The target was the chromatin structure-remodeling complex protein BSH, from Magnoliopsida.

Target sequence: MKASASPHSKAPFKFRIPTAENLVPIRLDIEIDGQRFKDAFTWNPSDPDSEVVVFAKRTVKDLKLPPAFITQIAQSIQSQLTEFRSFEGQDMYTGEKIIPIKLDLRVNNTLIKDQFLWDLNNYESDPEEFSRTLCKDLGIDDPEVGPAIAVAIREQLYEIAVQNVASARESRMSKKGRRGFEHVPVSKTGGASVDLVKLFGHRSSVVRKRKDWDIYEPIVDLLSNEEVDALEAKEERTAR

Starting binder sequence: MSVEKILEFIDVAVEGGVPSPWRFQAFGVSREELLELLRRAAEERPDLEIRARVREPESRGKIYYLVRADVRPRRRR

Structure prediction before any mutation:
Amino acid sequence: MKASASPHSKAPFKFRIPTAENLVPIRLDIEIDGQRFKDAFTWNPSDPDSEVVVFAKRTVKDLKLPPAFITQIAQSIQSQLTEFRSFEGQDMYTGEKIIPIKLDLRVNNTLIKDQFLWDLNNYESDPEEFSRTLCKDLGIDDPEVGPAIAVAIREQLYEIAVQNVASARESRMSKKGRRGFEHVPVSKTGGASVDLVKLFGHRSSVVRKRKDWDIYEPIVDLLSNEEVDALEAKEERTAR
Amino acid sequence: MSVEKILEFIDVAVEGGVPSPWRFQAFGVSREELLELLRRAAEERPDLEIRARVREPESRGKIYYLVRADVRPRRRR
């Protein structure tokens, strides 16, 4: 089955996060009177905006936050949705490109560092299913970790989609200026010559020694409550 | 999912310096079809030793596989 992206399409691709569902990643980091609230989740941009206030009120009630958070949560979500909508209808370039996605996050007592490959041209990709399967593969039992990984993936894909709008604008402008960032030629996929000897000296192996594998394996650490408390205290000092 | 797409993943991982083992999501094929595609990709790169694990999804709806791949130059004597 052909993806909707085609290198010879007569219609340009409209802005969209390149996944099966066009969900907007929302990240909240709100501080009121020394109390800090952080959260991350996805939002369906087709939902009515009245749902934003409903969500904010429910969040404050469920978490027993001061009522002042209602307005700040709603305003933050609405601002991020407005930003997302500012890209709707704009043209973006889509390349046939595989890129690494990097994870470096902590969810409750679980610290995760990992790296994997994502096909930006796969509009049937499913970050939520990938994240559930990844948690199973890594032996992660905390049910909050999978959703957090999925949001992190969507944030990186969103950033890339926005960059692709900027690239499309620059390409249109550079046509008049002769100066342009040329796209990587499709015929050079996997055929671009890289001199591995110069990159790695006279040992042209890209496979790492067994003793170095730990550096590149996923890191999944279960932290004690004391370790979490120490990290949160450090984060508060650094944020100042 | 196609053999050409799997070869593209391999090229990015090897030439781009992405850590091995690495993972990607595969879709649109059965598990057996995916294993055959991986075998065919290995035949196209006889200079590499490719070891792959395929983990089934947790979801009942769409069939998405997590592929974990370990790729290294094949040694000769």

All structures and changes in binding described here were predicted by computation, and none was measured.

When the binder underwent p.Pro19Glu, its complex with the target was predicted to form less readily. The loop proline had rested against target Gln115, Arg208 and Tyr216, whereas the glutamate variant could not be placed reliably. The rigid, nonpolar ring may have suited this loop better than a flexible acid. The starting design remained the baseline.

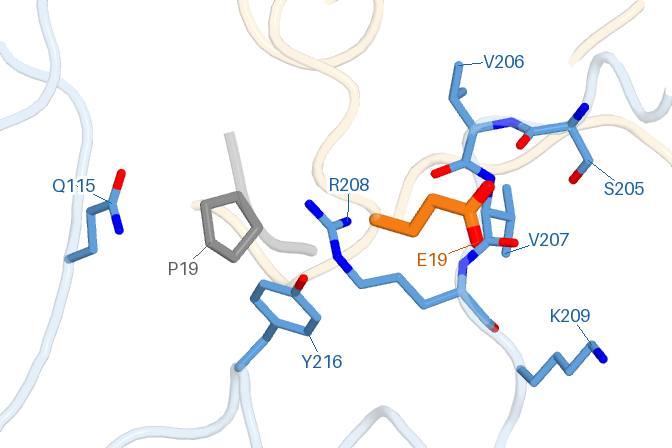
The p.Pro19Glu variant laid onto the earlier pose, with the old side chain gray, the new one orange and target residues, including Gln115, Arg208 and Tyr216, blue. These views use one predicted model apiece and draw its polar contacts as dashes; the text follows the consensus of the predictions, so the two can differ.

The p.Glu8Tyr variant seemed, in the prediction, to bind less strongly than the baseline. Binder Glu8, in the first helix, had lain against target Ile98. A tyrosine could in principle cover an isoleucine too, but no dependable pose emerged, so the contacts offered no explanation. The change was dropped.

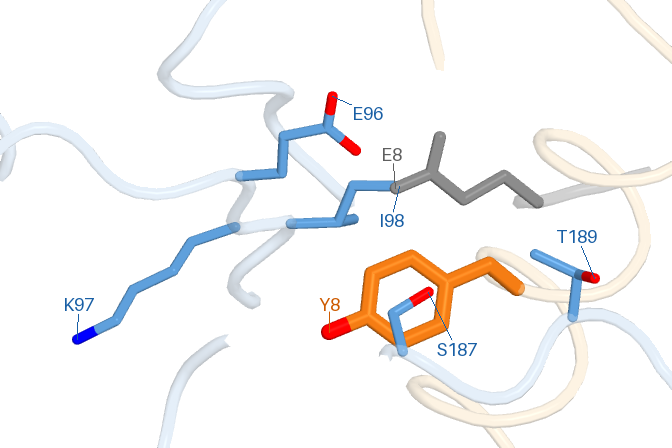
The site of p.Glu8Tyr, with target Glu96, Lys97 and Ile98.

For p.Arg68Thr, the direction of predicted binding was steeply upward. The arginine, on the binder's third strand, had formed a salt bridge with target Glu217, while the threonine only grazed target Asp137. Binder Arg23 gained a backbone-to-backbone hydrogen bond with target Gln115 and packing against Asp114, and binder Trp22 took over from Pro19 in leaning on that glutamine. A short, strand-favoring side chain perhaps let the two proteins pair their strands more closely, outweighing the lost salt bridge. This variant became the baseline.

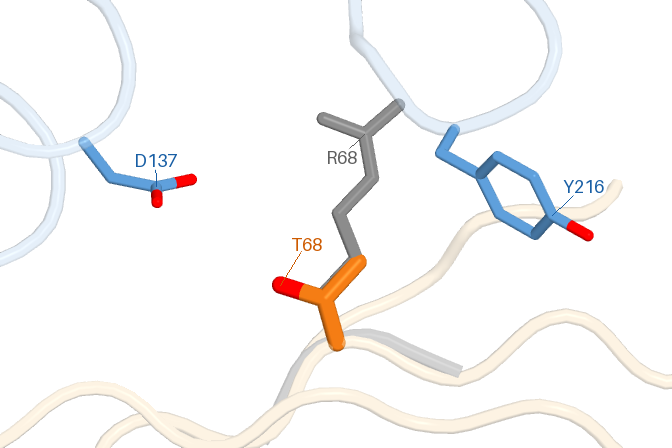
The p.Arg68Thr change near target Asp137 and Tyr216, with the old binder laid onto the new pose.

The next change, p.Asp70Lys, was computed to be strongly unfavorable. Binder Asp70, also on the third strand, had no lasting contact with the target, and the variant's placement was uncertain. Reversing the charge may have disturbed the binder itself or its longer-range electrostatics, but no contact accounted for the loss. The aspartate stayed.

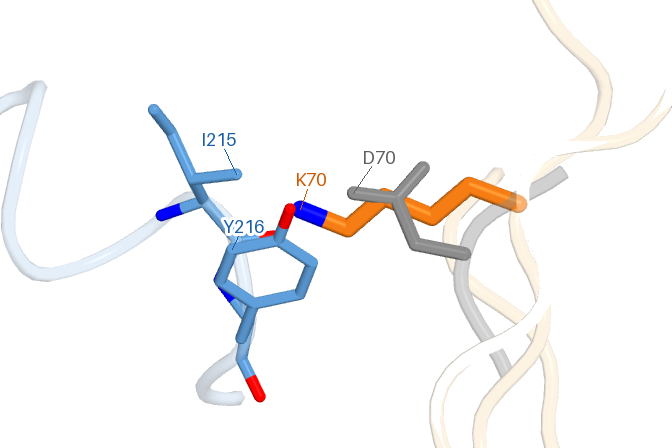
The p.Asp70Lys variant superimposed on the earlier pose, with target Ile215 and Tyr216.

With p.Leu66Tyr, the complex was expected to form far less readily. The third-strand leucine had fitted against Phe130, Thr133, Leu134 and Asp137 on a target helix. Tyrosine no longer reached target Leu134, the pose shifted, and binder Pro21 and Trp22 lost contacts with target Gln115, although binder Pro19 and Arg23 made new ones there. The longer, polar-tipped ring was probably a poor fit for the space, and leucine was retained.

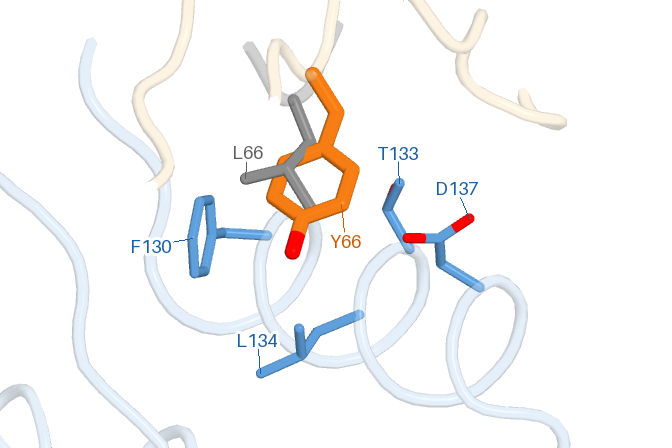
The site of p.Leu66Tyr, with target Phe130, Thr133, Leu134 and Asp137.

Tried again on the baseline carrying Thr68, p.Glu8Tyr appeared to leave predicted binding about as strong as before. The ring kept the contact with target Ile98 and added Lys97. Elsewhere, gains such as a salt bridge from binder Glu49 to target Arg210 came with losses around target Ser125 and Asp126. The change was not kept, but its different outcomes suggested that its effect depended on the rest of the binder.

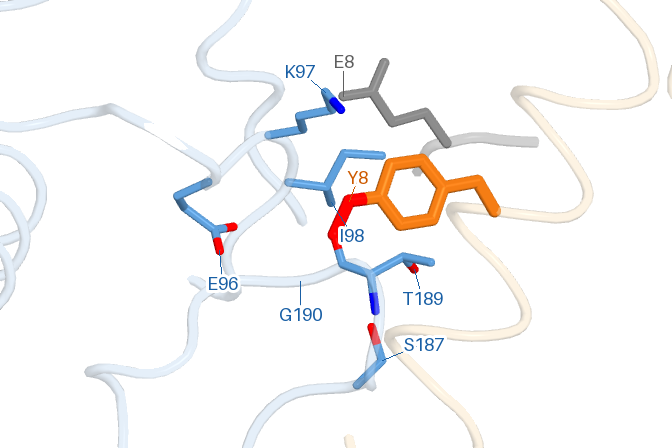
The p.Glu8Tyr change beside target Glu96, Lys97, Ile98 and Thr189.

Under p.Arg23Tyr, modelled binding went sharply downward. From the binder's first strand, Arg23 had made salt bridges with target Asp114 and Asp137, lain against Phe116 and Leu134, and paired its backbone with Gln115 and Leu117. The variant had no trustworthy pose. A stiff, neutral ring presumably could not replace a flexible chain that delivered positive charge to the target's acids. The baseline was unchanged.

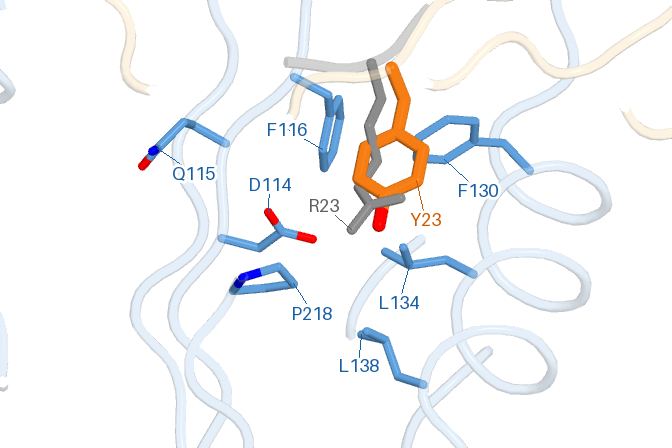
The site of p.Arg23Tyr, with target Asp114, Gln115, Phe116, Phe130 and Leu134.

The prediction for p.Tyr64Trp was favorable. On the third strand, the tyrosine had touched target Asp126 and Glu129, and the tryptophan lay along Glu129, Phe130 and Thr133. Its broader ring plausibly covered the target helix better, enough to offset losses that included hydrogen bonds from binder Gln25 and Ser59. The change was carried forward.

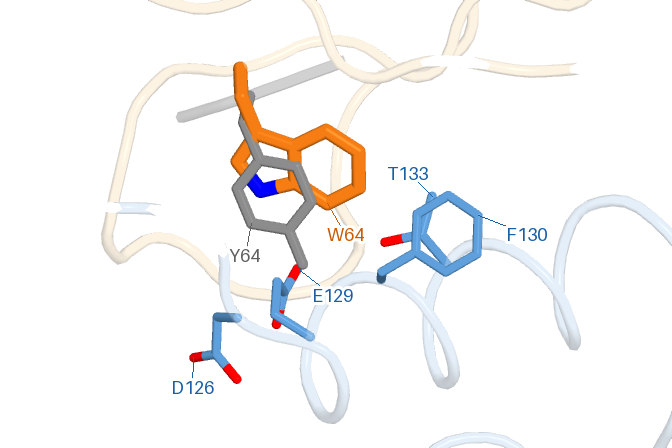
The p.Tyr64Trp change beside target Asp126, Glu129, Phe130 and Thr133.

Once the binder carried p.Pro57Ser, its complex was predicted to form more readily. The second-strand proline had only brushed target Glu129 and Thr133, whereas serine settled against Thr133 and hydrogen-bonded to it. Binder Arg60 gained a salt bridge with target Glu21, while binder Glu58 lost contacts with the target helix. Either the new hydroxyl or the removal of proline's constraint on the strand could have helped. The serine joined the baseline.

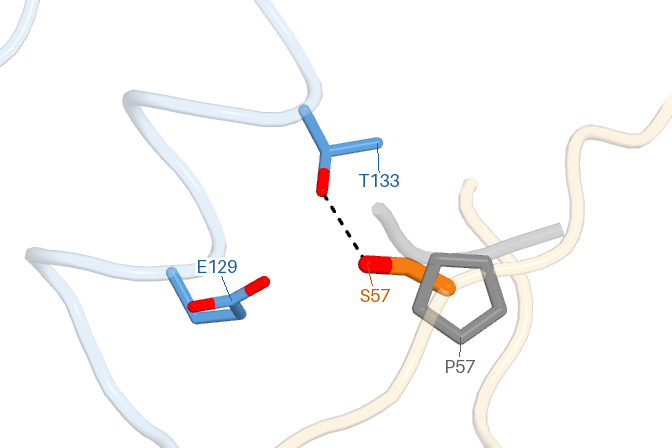
The site of p.Pro57Ser, with target Glu129 and Thr133.

The p.Pro73Arg variant seemed, as modelled, to bind about as strongly as the baseline. Neither side chain engaged the target consistently from this end of the third strand, which probably explained the indifference. The pose did move, and binder Trp64 parted from target Glu129, at no evident cost. Proline was kept.

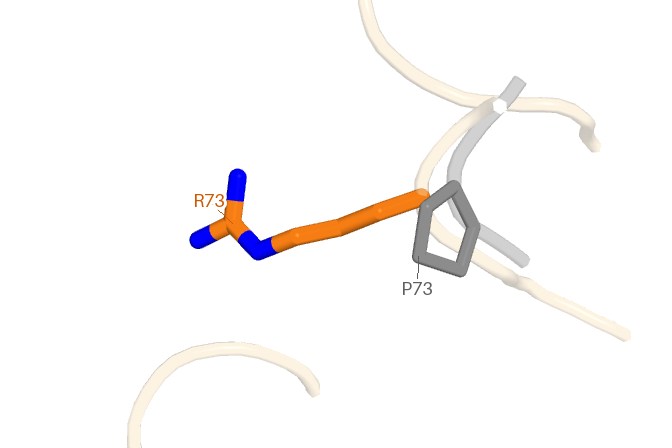
The p.Pro73Arg change, with the old binder laid onto the new pose and no target residue near enough to draw.

For p.Trp22Ser, the computed direction of binding was far downward. The first-strand tryptophan had covered Gln115 and Leu117 on the target strand, and serine held on to neither. Binder Arg23 also lost its packing against target Phe116. The large ring likely both buried this surface and steadied its neighbor, tasks beyond a small polar group. The change was discarded.

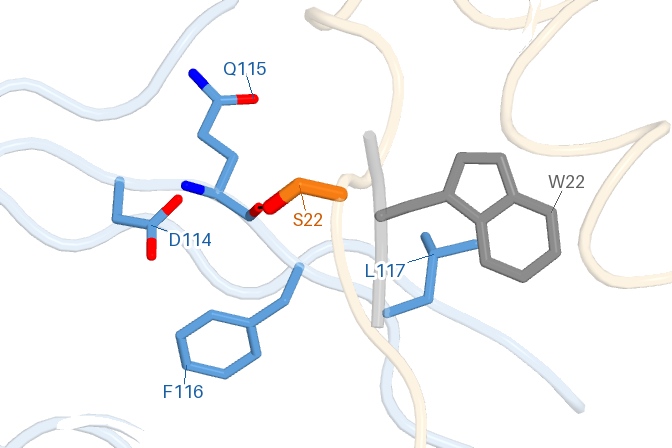
The site of p.Trp22Ser, with target Asp114, Gln115, Phe116 and Leu117.

The change p.Phe27Tyr had no appreciable predicted effect. The loop ring still sat against target Asn122 and Glu124, and tyrosine added a hydrogen bond to Asn122. Such a bond may do little more than replace one with water, and gains elsewhere were accompanied by lost packing at binder Ser57 and Trp64. Phenylalanine remained.

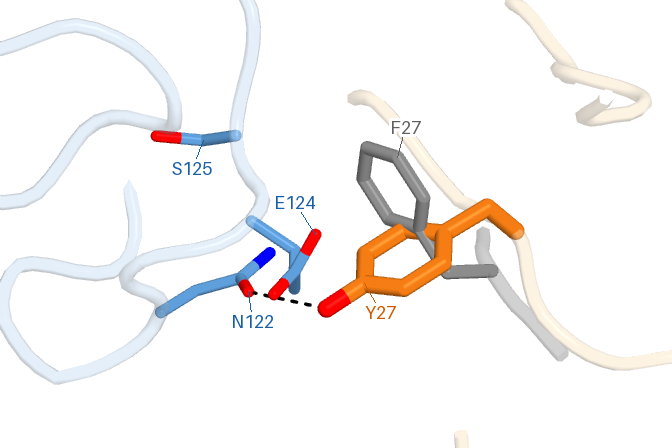
The p.Phe27Tyr change beside target Asn122, Glu124 and Ser125.

After p.Ser20Leu, the modelled complex formed much less readily. The loop serine had made only glancing contact with target Gln115 and Tyr216. With leucine, the backbone hydrogen-bonded to that of target Glu217, and binder Arg60 lost its salt bridge with target Glu21. These differences hardly explained so large a fall, though the added bulk may have displaced the loop. The baseline kept its serine.

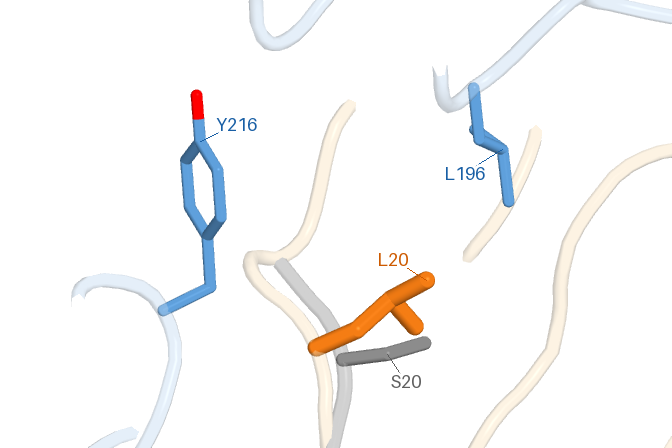
The p.Ser20Leu change near target Leu196 and Tyr216, with the old binder superimposed on the new pose.

It appeared that p.Arg72Met roughly matched the baseline in predicted affinity. The third-strand arginine had leaned on target Trp213 and hydrogen-bonded to the backbone of Asp214. Methionine gave up that bond but lay against both Trp213 and Arg210 of the target. Nonpolar packing apparently compensated for the polar contact, and the change was not adopted.

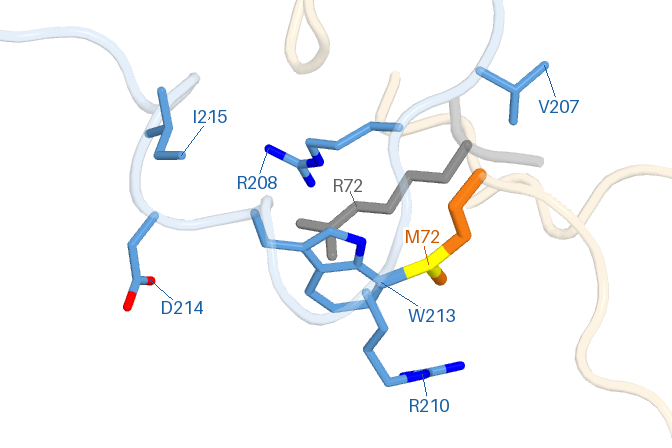
The site of p.Arg72Met, with target Arg210, Trp213 and Asp214.

With p.Arg55Phe, expected binding moved upward. The second-strand arginine had formed a salt bridge with target Asp137, but its charge also lay close to that of target Lys136. Phenylalanine packed against both residues and Thr133. Binder Lys5, Gln25 and Phe27 gained contacts, while others lapsed, including the hydrogen bond from binder Ser57 to target Thr133. Relief of repulsion and broader packing were probably worth more than the salt bridge. This variant became the baseline.

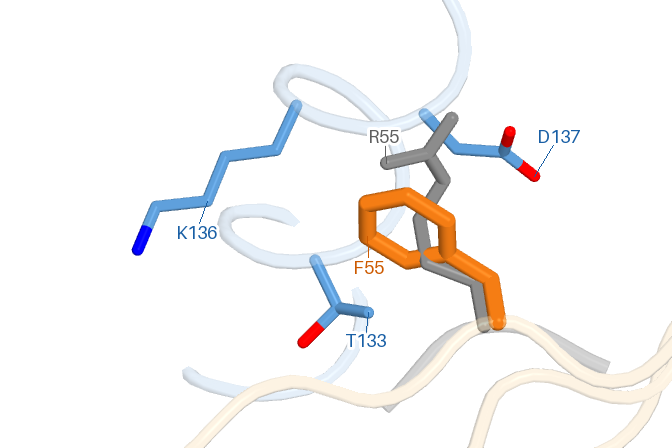
The p.Arg55Phe change beside target Thr133, Lys136 and Asp137, with the old binder laid onto the new pose.

The next step, p.Ser20Pro, was predicted to be highly unfavorable. Where serine had scarcely met target Gln115, proline rested against target Arg208. Binder Pro19 and Pro21 lost their backbone hydrogen bonds to target Gln115, and binder Trp22 lost its packing there. A run of three prolines may have locked the loop in an unsuitable shape. Serine was again retained.

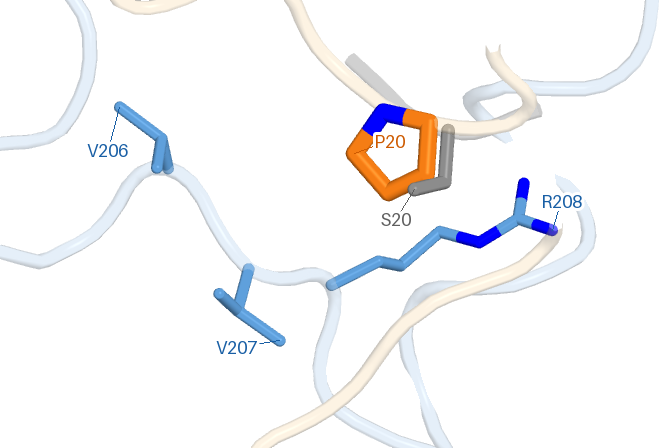
The p.Ser20Pro change near target Val206, Val207 and Arg208, with the old binder overlaid on the new pose.

When the binder underwent p.Trp64Phe, the complex was computed to form far less readily. In this baseline the tryptophan had lain against target Asp126 and Glu129, while phenylalanine merely skimmed Glu129 and Thr133. Binder Gln25 also lost its hydrogen bond to the backbone of target Asp126. Taken with the earlier tyrosine, this suggested that the position needed the reach of the larger ring, and that aromatic character alone was insufficient. Tryptophan stayed.

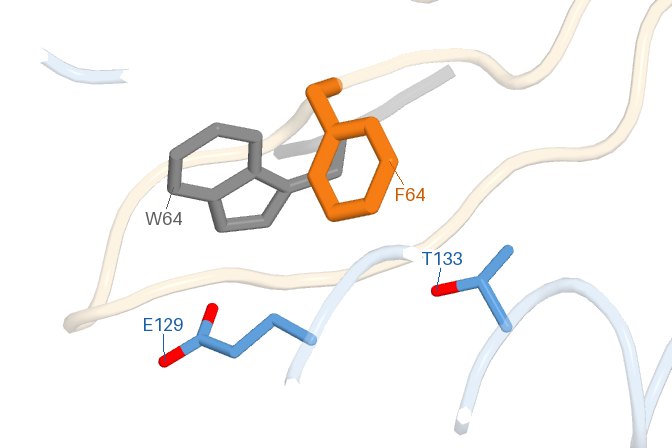
The p.Trp64Phe change beside target Glu129 and Thr133, with the old binder laid onto the new pose.

The p.Arg23Lys variant seemed, by prediction, to bind about as strongly as the baseline. Lysine preserved the salt bridge with target Asp114, the packing against Phe116 and Leu134, and the backbone pairing with Gln115 and Leu117, although the pose shifted and binder Leu66 lost touch with target Thr133. Unlike tyrosine, it offered a long chain with a positive tip, apparently the features that mattered. Arginine was kept.

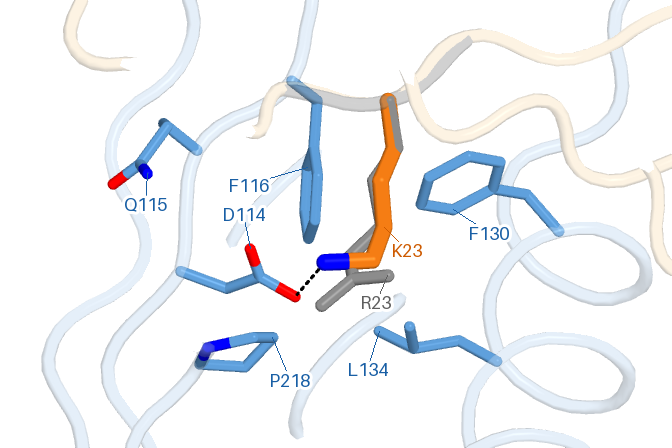
The p.Arg23Lys change among target Asp114, Gln115, Phe116 and Leu134, with the old binder superimposed on the new pose.

The best design overall combined p.Arg55Phe, p.Pro57Ser, p.Tyr64Trp and p.Arg68Thr. It was predicted to bind far better than the start, and its interface was modelled with confidence.

Final binder sequence: MSVEKILEFIDVAVEGGVPSPWRFQAFGVSREELLELLRRAAEERPDLEIRARVFESESRGKIWYLVTADVRPRRRR

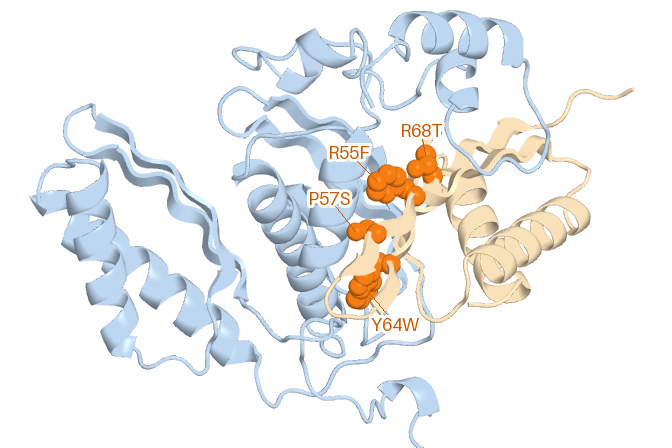
The whole final complex, with the target pale blue, the binder pale orange and the side chains that differ from the start as orange spheres.

The predictions favored a binder that held both the target strand around Asp114 to Leu117 and the target helix from Glu129 to Asp137. At the strand, they favored a large aromatic residue at binder position 22 and a long, positive one, arginine or lysine, at position 23, where the backbones paired. Serine at binder position 20 did much better than leucine or proline. Along the helix, the preferred binder residues were phenylalanine at 55, serine at 57, tryptophan at 64 and leucine at 66, with a short threonine at 68.

The changes to avoid were shrinking the binder's rings at 22 or 64, putting tyrosine at 23 or 66, replacing Pro19 with glutamate and reversing the charge of Asp70. The changes tried at binder positions 27, 72 and 73 made little difference, and tyrosine at 8 was at best neutral. A salt bridge did not in itself justify keeping a residue: at binder positions 55 and 68, predicted binding improved when a bridging arginine gave way to an uncharged side chain.